Target, a YgiT-type zinc finger protein from a Candidatus Woesearchaeota archaeon: MKKCYICGKGELKKKIIPYKLYGIEVGKYKGEKCTKCGEVFYSEEEVDRMTKRVKELGLWGLETKTKVTKVGNSLDIRINKKIVEFLNIKQGEEVTIYPESKGKLVITI

Starting antibody Fv: VH: EVQLVESGGGVVQPGGSLRLSCVASGFRVRVYNMNWVRQAPGKGLEWVAFVRGIVNSKYYAESVRGRFTISRDDSKNTVFLQMDSLRPEDTAIYYCAKDAGESGPDSRNRLRLHWGQGTLVTVSS VL: QSALTQPASVSGSPGQSITISCTGTSSDIGSLKYVSWYRQHPGEAPKAIIFDVSKRPSGISNRFSGSKFGNTASLTISGLQAEDEADYYCAALGNNHEVLFGGGTKVTVL

Predicted starting complex, target first:
Amino acid sequence: MKKCYICGKGELKKKIIPYKLYGIEVGKYKGEKCTKCGEVFYSEEEVDRMTKRVKELGLWGLETKTKVTKVGNSLDIRINKKIVEFLNIKQGEEVTIYPESKGKLVITI
Amino acid sequence: EVQLVESGGGVVQPGGSLRLSCVASGFRVRVYNMNWVRQAPGKGLEWVAFVRGIVNSKYYAESVRGRFTISRDDSKNTVFLQMDSLRPEDTAIYYCAKDAGESGPDSRNRLRLHWGQGTLVTVSS
Amino acid sequence: QSALTQPASVSGSPGQSITISCTGTSSDIGSLKYVSWYRQHPGEAPKAIIFDVSKRPSGISNRFSGSKFGNTASLTISGLQAEDEADYYCAALGNNHEVLFGGGTKVTVL
């Protein structure tokens, strides 16, 4: 029996584990989970499948940087095309904008 | 077993650069959120940066943004911290830390860190 | 981002219980849902003793328990022993994927 590489005390049991990114289930993947500490380990082949699926779903590269721009007396933030497509935002759609903290702006679609 | 071995620390003058390495064994770094956390002598823990598993997104503390760069070489199973424009306040033991794999559903940090033993960086003239 | 606030020190006698608080703002740190606690003995790397507010990693004594009320997390050490003398740090997620640590609490066993 394989012992956990972290705690040394639990057994590594094969499990099928869901993987989610940005609230989207990417898929379910084979992992080995420790029976005591809960740590999970994946093979390289399984990680390759995760990565491929993330790209197929259009989730790769959604975290981008943009600059605030000035339009007249207002400031604008451009929402890039990948985010627009992911969120299915339409021109003319009304959104709610509010600060969640001094460092975080939330837009509800 | 899971091990994290940091290296590359040393003594450097203000304005200098260092590159820290964290060689991992027992797991693949590209799957897990990998962190750098530092501790100045006699002080508390301060998170520095992490790189997200799979999608490779990178996040930095404000105190190091623009000066430090975290990176990952998946073929060498190694995480790096490139530190430029070093200041005396960057003097610390720098720890590499692996977050738990159960962050997989949302790719969030679980904040169950497994730590290396650290490498000392001293910024002094 | 606001630091997490911990008392600088807490002391207790062998066999007693002590509690360490960790306070943040709910708007800055996401309601403390992913709070963890680390113990650091002198000259050693930190070690996780609590994660997800109240869960213990394998090999951590059930004398350690964690809880949360409002924007304050608590670590309780019951049956205090000499080996519990160490520095203790809480950690939580900030608003922008930052990891926030408390300033640390020195526990002294009298």

Binder residues are prefixed HC (heavy chain) or LC (light chain), and unprefixed residues belong to the target. Numbering is sequential along each chain and follows no antibody scheme. All structures and effects described here are computed, and none has been measured.

The heavy chain supplies most of the starting interface. CDR-H1 lies along V40, F41 and Y42 and the helix bearing E44, V47 and D48. CDR-H2 meets Y19, M50 and the loop residue E63, while CDR-H3 reaches I6, K33, C37 and E39. The light chain touches C7 and S101. Each mutant is built on and compared with the reference, the best design up to that point.

## Mutant 1

The HC F27P/R28H mutant is predicted to bind better than the starting design. HC F27 rested against F41 and HC R28 formed a salt bridge with E44, whereas the new proline and histidine only graze Y5 and Y42, respectively. Elsewhere, HC E1 gains contact with I6, and HC I54 with V54. The local losses do not explain the gain, which may reflect a slightly different seating of the binder. This mutant becomes the reference.

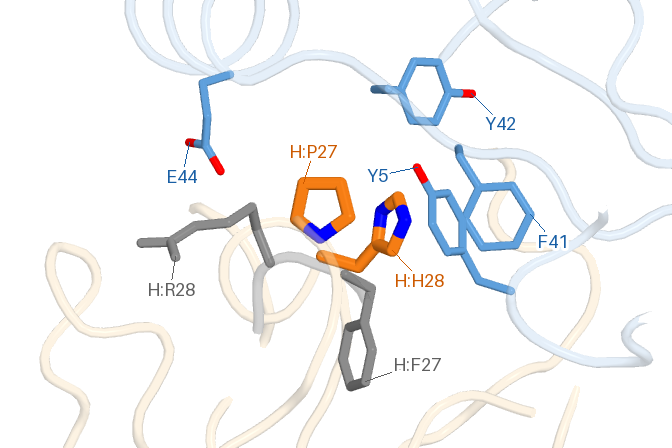
HC F27P/R28H near Y5, F41, Y42 and E44, with old side chains in gray, new ones in orange and target residues in blue. These views use one predicted model apiece and draw its polar contacts as dashes; the discussion ignores those that don't recur across predictions.

## Mutant 2

HC R52E/G104K is predicted to reduce affinity sharply. In the reference, HC R52 in CDR-H2 forms a salt bridge with E63, and HC G104 in CDR-H3 brushes Y19. The mutant has no reliably modelled pose. A glutamate facing E63 would replace attraction with repulsion, although a lysine in place of the flexible glycine could also contribute. Neither substitution is kept.

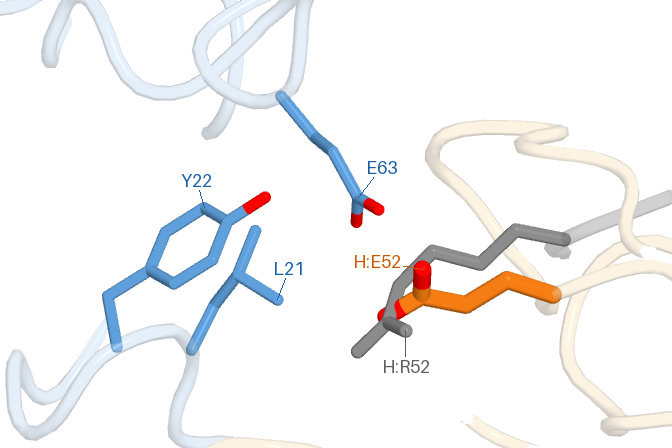
HC R52E with L21, Y22 and E63.

## Mutant 3

With HC R52Y/LC D28A, the binder is expected to fall far short of the reference. Its placement on the target is again uncertain. Tyrosine can donate a hydrogen bond but has no positive charge to pair with E63. LC D28, in CDR-L1, had no stable target contact, so the lost salt bridge is the likelier cause. The reference is unchanged.

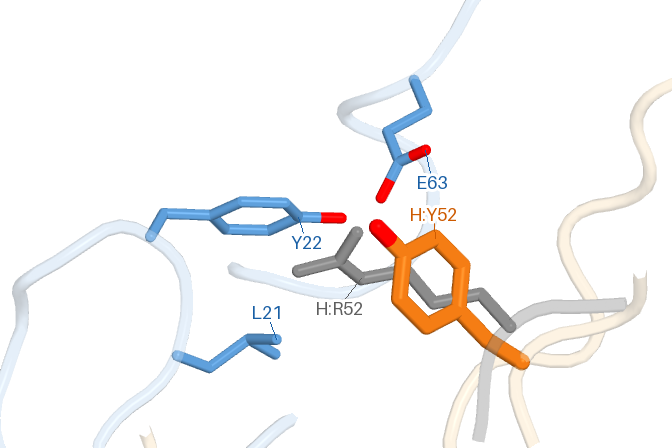
HC R52Y, superposed on the reference pose, with L21, Y22 and E63.

## Mutant 4

Following HC R52S/D106L, the complex shows severely impaired predicted binding. No dependable binding mode emerges. Serine is uncharged and probably too short to reach E63, while the replaced HC D106 in CDR-H3 only skimmed K20. Removal of the cation at HC 52 is the feature shared with mutants 2 and 3. The pair is discarded.

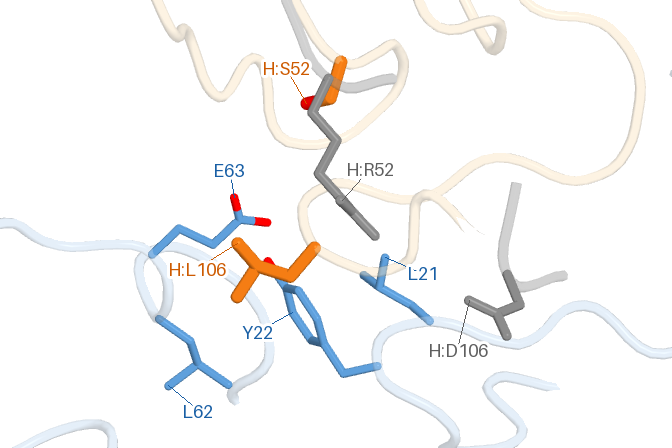
HC R52S/D106L, superposed on the reference pose, with L21, Y22, L62 and E63.

## Mutant 5

For HC P27F/R30S/D99N, computed binding is about equivalent to that of the reference. The restored HC F27 again lies against F41. HC S30 only brushes V47, giving up the arginine's salt bridges with E44 and D48 and its hydrogen bond to the E44 backbone. HC 99 has no steady contact in either form. HC V2, HC N56 and LC S58 pick up F41, W60 and K9, respectively, and HC E1 leaves I6. The charge at HC 30 thus appears dispensable, though the gains may mask a cost. The reference stands.

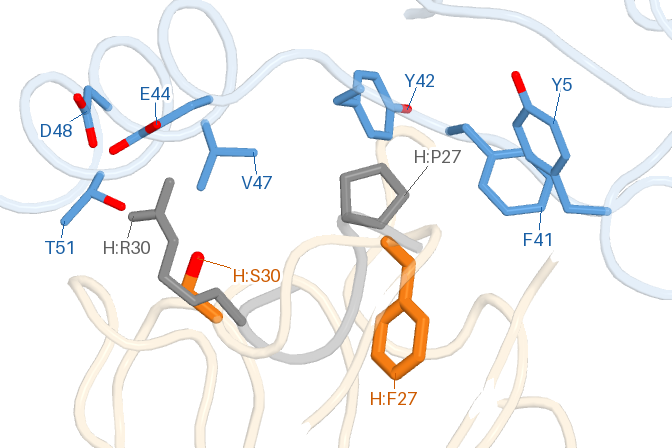
HC P27F/R30S with Y5, F41, E44, V47 and D48.

## Mutant 6

HC R52H/S57I/R108S is predicted to lower affinity greatly. The complex cannot be modelled with confidence. Histidine is shorter than arginine and mostly neutral at physiological pH, and isoleucine lacks the hydroxyl through which HC S57 hydrogen bonds to E63. Both changes plausibly deprive that carboxylate of partners, whereas HC R108 in CDR-H3 had no lasting contact to lose. None is carried forward.

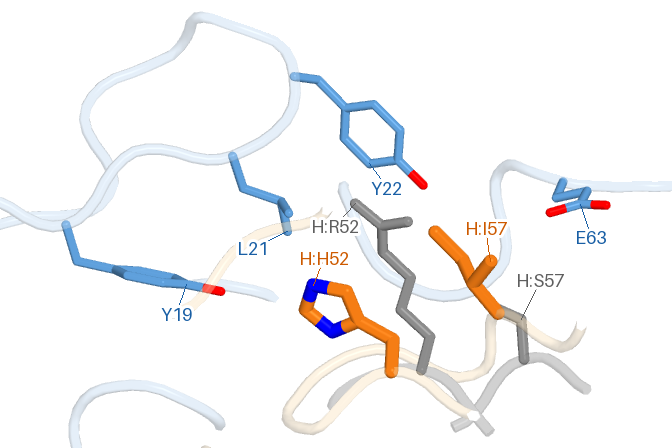
HC R52H/S57I with Y19, L21, Y22 and E63.

## Mutant 7

Carrying HC S103D/P105T, the binder is expected to track the reference closely. In CDR-H3, HC 103 trades a glancing contact with Y42 for one with P18, and HC T105 loses the proline's packing against Y19 and K20. LC S58 gains K9, and HC E1 loses I6. The proline's contacts seem expendable in this background. The reference is retained.

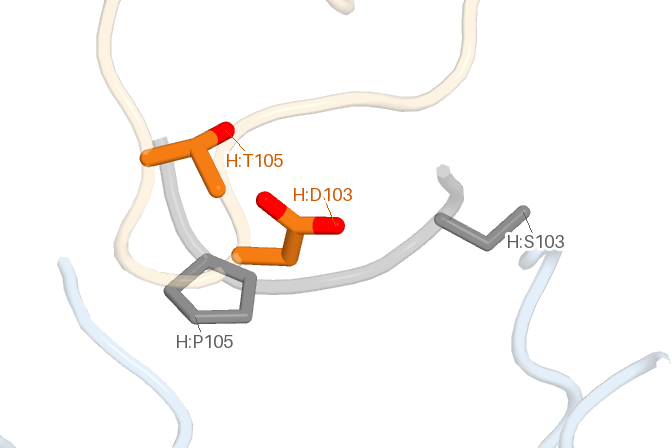
HC S103D/P105T, with the reference binder superposed on the new pose and no target residue near enough to draw.

## Mutant 8

After HC G26I/P27Y/G101Q, the modelled complex shows improved binding. HC I26 meets Y5, where glycine had no steady contact, and HC Y27 lies against F41. HC Q101 in CDR-H3 has no persistent contact here, whereas the glycine grazed E39. HC E1 and HC V2 release I6 and Y5, respectively. Larger CDR-H1 side chains covering the two aromatic rings offer a reasonable explanation, but no substitution is isolated. All three enter the reference.

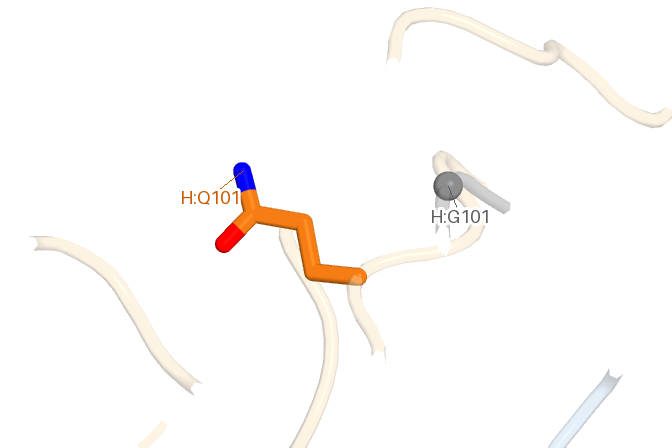
HC G101Q, with no target residue near enough to draw.

## Mutant 9

The HC R30M/LC D28E mutant is predicted to bind far worse than the reference. Methionine keeps the contact with V47 but loses the D48 salt bridge and the hydrogen bond to the E44 backbone. LC E28 loses the aspartate's marginal contact with G103. Because serine was tolerated at HC 30, charge loss alone is an unconvincing explanation. This partly polar helix face may disfavor a nonpolar side chain, or the light-chain change may be responsible. Both are dropped.

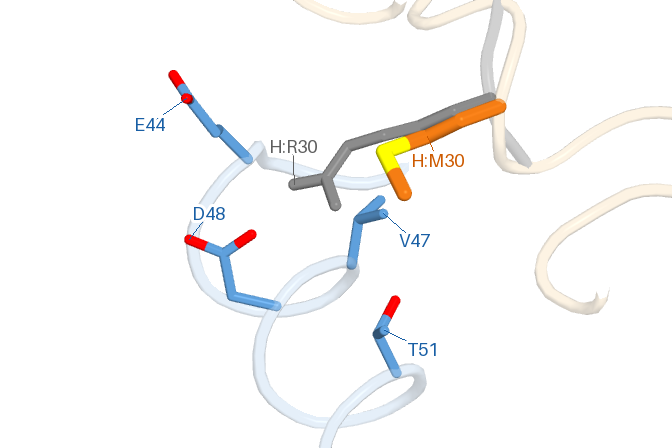
HC R30M with E44, V47, D48 and T51.

## Mutant 10

HC R30Q/R52K is predicted to enhance affinity. HC Q30 also gives up the polar contacts with E44 and D48, but it stays against V47 and hydrogen bonds to T51 through an amide that methionine lacks. HC K52 preserves both the packing and the salt bridge with E63, consistent with a need for positive charge at this position. LC N95 gains contact with G103. The two contributions cannot be separated, and both join the reference.

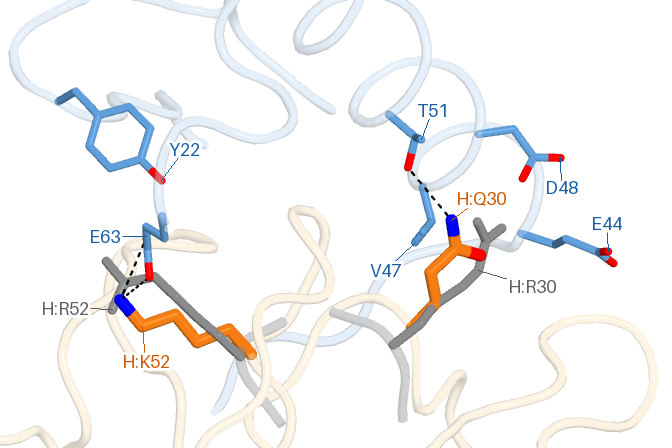
HC R30Q/R52K with E44, V47, D48, T51 and E63.

## Mutant 11

With HC Y27Q/H114F, the binder is expected to underperform the reference by a wide margin. HC Q27 loses the contact with F41, while HC F114 in CDR-H3 meets I6 as the histidine did. HC H28 gains V47, but HC V55 and HC N56 disengage from L21 and W60. Proline at HC 27 also lacked the F41 contact without apparent harm, so that loss is not a sufficient explanation. A flexible polar residue may support CDR-H1 less well than a ring, or HC F114 may shift the binder. The reference stays.

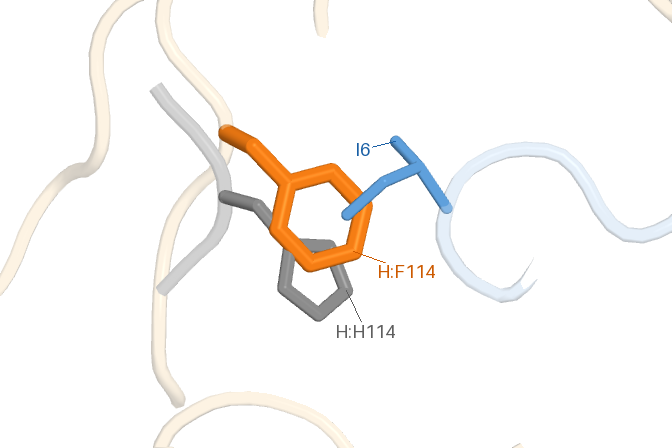
HC H114F with I6.

## Mutant 12

Following HC S57L/P105D, the complex shows greatly weakened predicted binding. HC L57 still touches E63 but cannot hydrogen bond to it. HC D105 leaves the patch of Y19, Y42 and M50 that the proline now covers, moving against K20 and L21 with a main-chain hydrogen bond to K20. HC V31 gains M50, and HC I54 gains T51. Since threonine was tolerated at HC 105 earlier, the likelier costs are a charge near this hydrophobic patch and the missing hydroxyl at E63. Neither substitution is adopted.

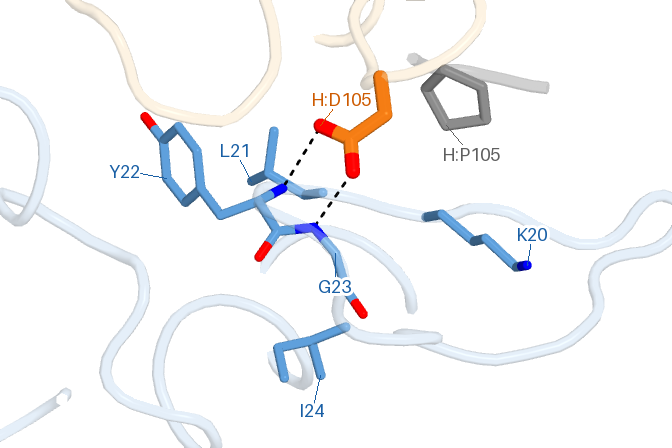
HC P105D, with the reference binder superposed on the new pose, beside K20, L21, Y22, G23 and I24.

## Mutant 13

For HC V31F/R112H, computed binding is much poorer than for the reference. The mutant's position on the target is unresolved. HC V31 in CDR-H1 fits against Y42 and V47, where a phenyl ring may be too bulky. HC R112 in CDR-H3 forms a salt bridge with E39 and a hydrogen bond to the C37 backbone, which histidine is unlikely to reproduce. Either change could account for the result, and both are set aside.

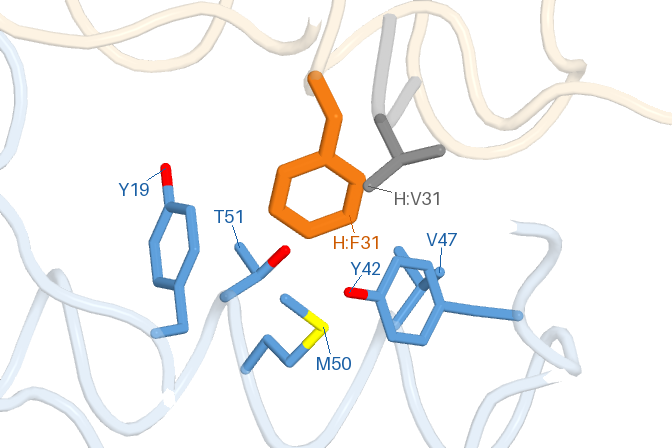
HC V31F with Y19, Y42, V47, M50 and T51.

## Mutant 14

HC E102I/P105E is predicted to reduce affinity. HC E102 lay against G38 and hydrogen bonded to K33 through its backbone, whereas the isoleucine turns to Y19 and Y42. HC E105, like the aspartate before it, leaves the hydrophobic patch and pairs with the K20 main chain. HC Q101 loses the backbone hydrogen bonds to E39 and V40 that it makes in the current reference, and HC V55 loses L21. CDR-H3 appears to rearrange, with the new hydrophobic contacts failing to compensate. The reference is kept.

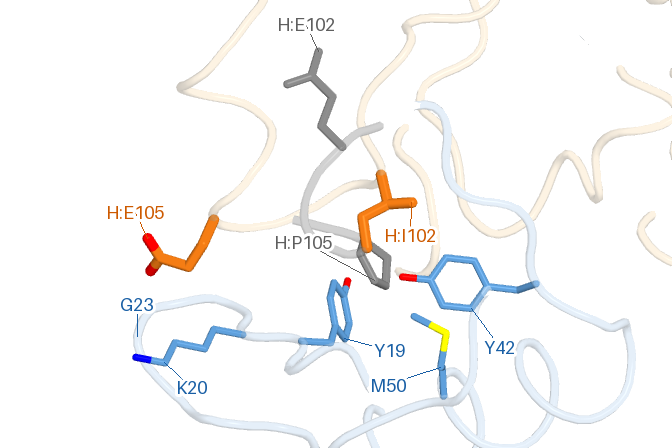
HC E102I/P105E, with the reference binder superposed on the new pose, beside Y19, K20, G23, Y42 and M50.

## Final design and target preferences

The best design is mutant 10, which carries HC G26I/F27Y/R28H/R30Q/R52K/G101Q relative to the start. Its interface is modelled with confidence, and it is predicted to bind far better than the starting Fv.

Final sequence: VH: EVQLVESGGGVVQPGGSLRLSCVASIYHVQVYNMNWVRQAPGKGLEWVAFVKGIVNSKYYAESVRGRFTISRDDSKNTVFLQMDSLRPEDTAIYYCAKDAQESGPDSRNRLRLHWGQGTLVTVSS VL: QSALTQPASVSGSPGQSITISCTGTSSDIGSLKYVSWYRQHPGEAPKAIIFDVSKRPSGISNRFSGSKFGNTASLTISGLQAEDEADYYCAALGNNHEVLFGGGTKVTVL

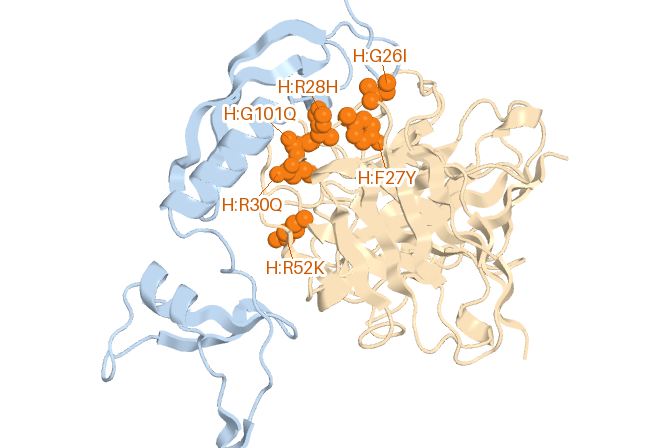
The final complex, with the target in pale blue, the binder in pale orange and side chains that differ from the start as orange spheres.

The predictions most consistently favor a long cation, lysine or arginine, at HC 52 opposite E63, accompanied by hydroxyl groups at HC 57 and HC 59. In CDR-H1 they favor isoleucine at HC 26 against Y5, tyrosine at HC 27 against F41, a compact hydrophobe at HC 31, and a polar residue at HC 30, preferably glutamine reaching T51. Salt bridges to E44 and D48 appear optional. The favored design also keeps HC K98 and HC R112 paired with E39, the HC Q101 backbone bonded to E39 and V40, and HC I54 and HC P105 over the hydrophobic surface around Y19 and M50.

The predictions disfavor neutral or acidic residues at HC 52, aliphatic ones at HC 57 and acidic ones at HC 105. Glutamine at HC 27, methionine at HC 30, phenylalanine at HC 31 and histidine at HC 112 are also suspect, on weaker evidence. Every substitution was tested in combination, so these position-specific preferences remain inferences.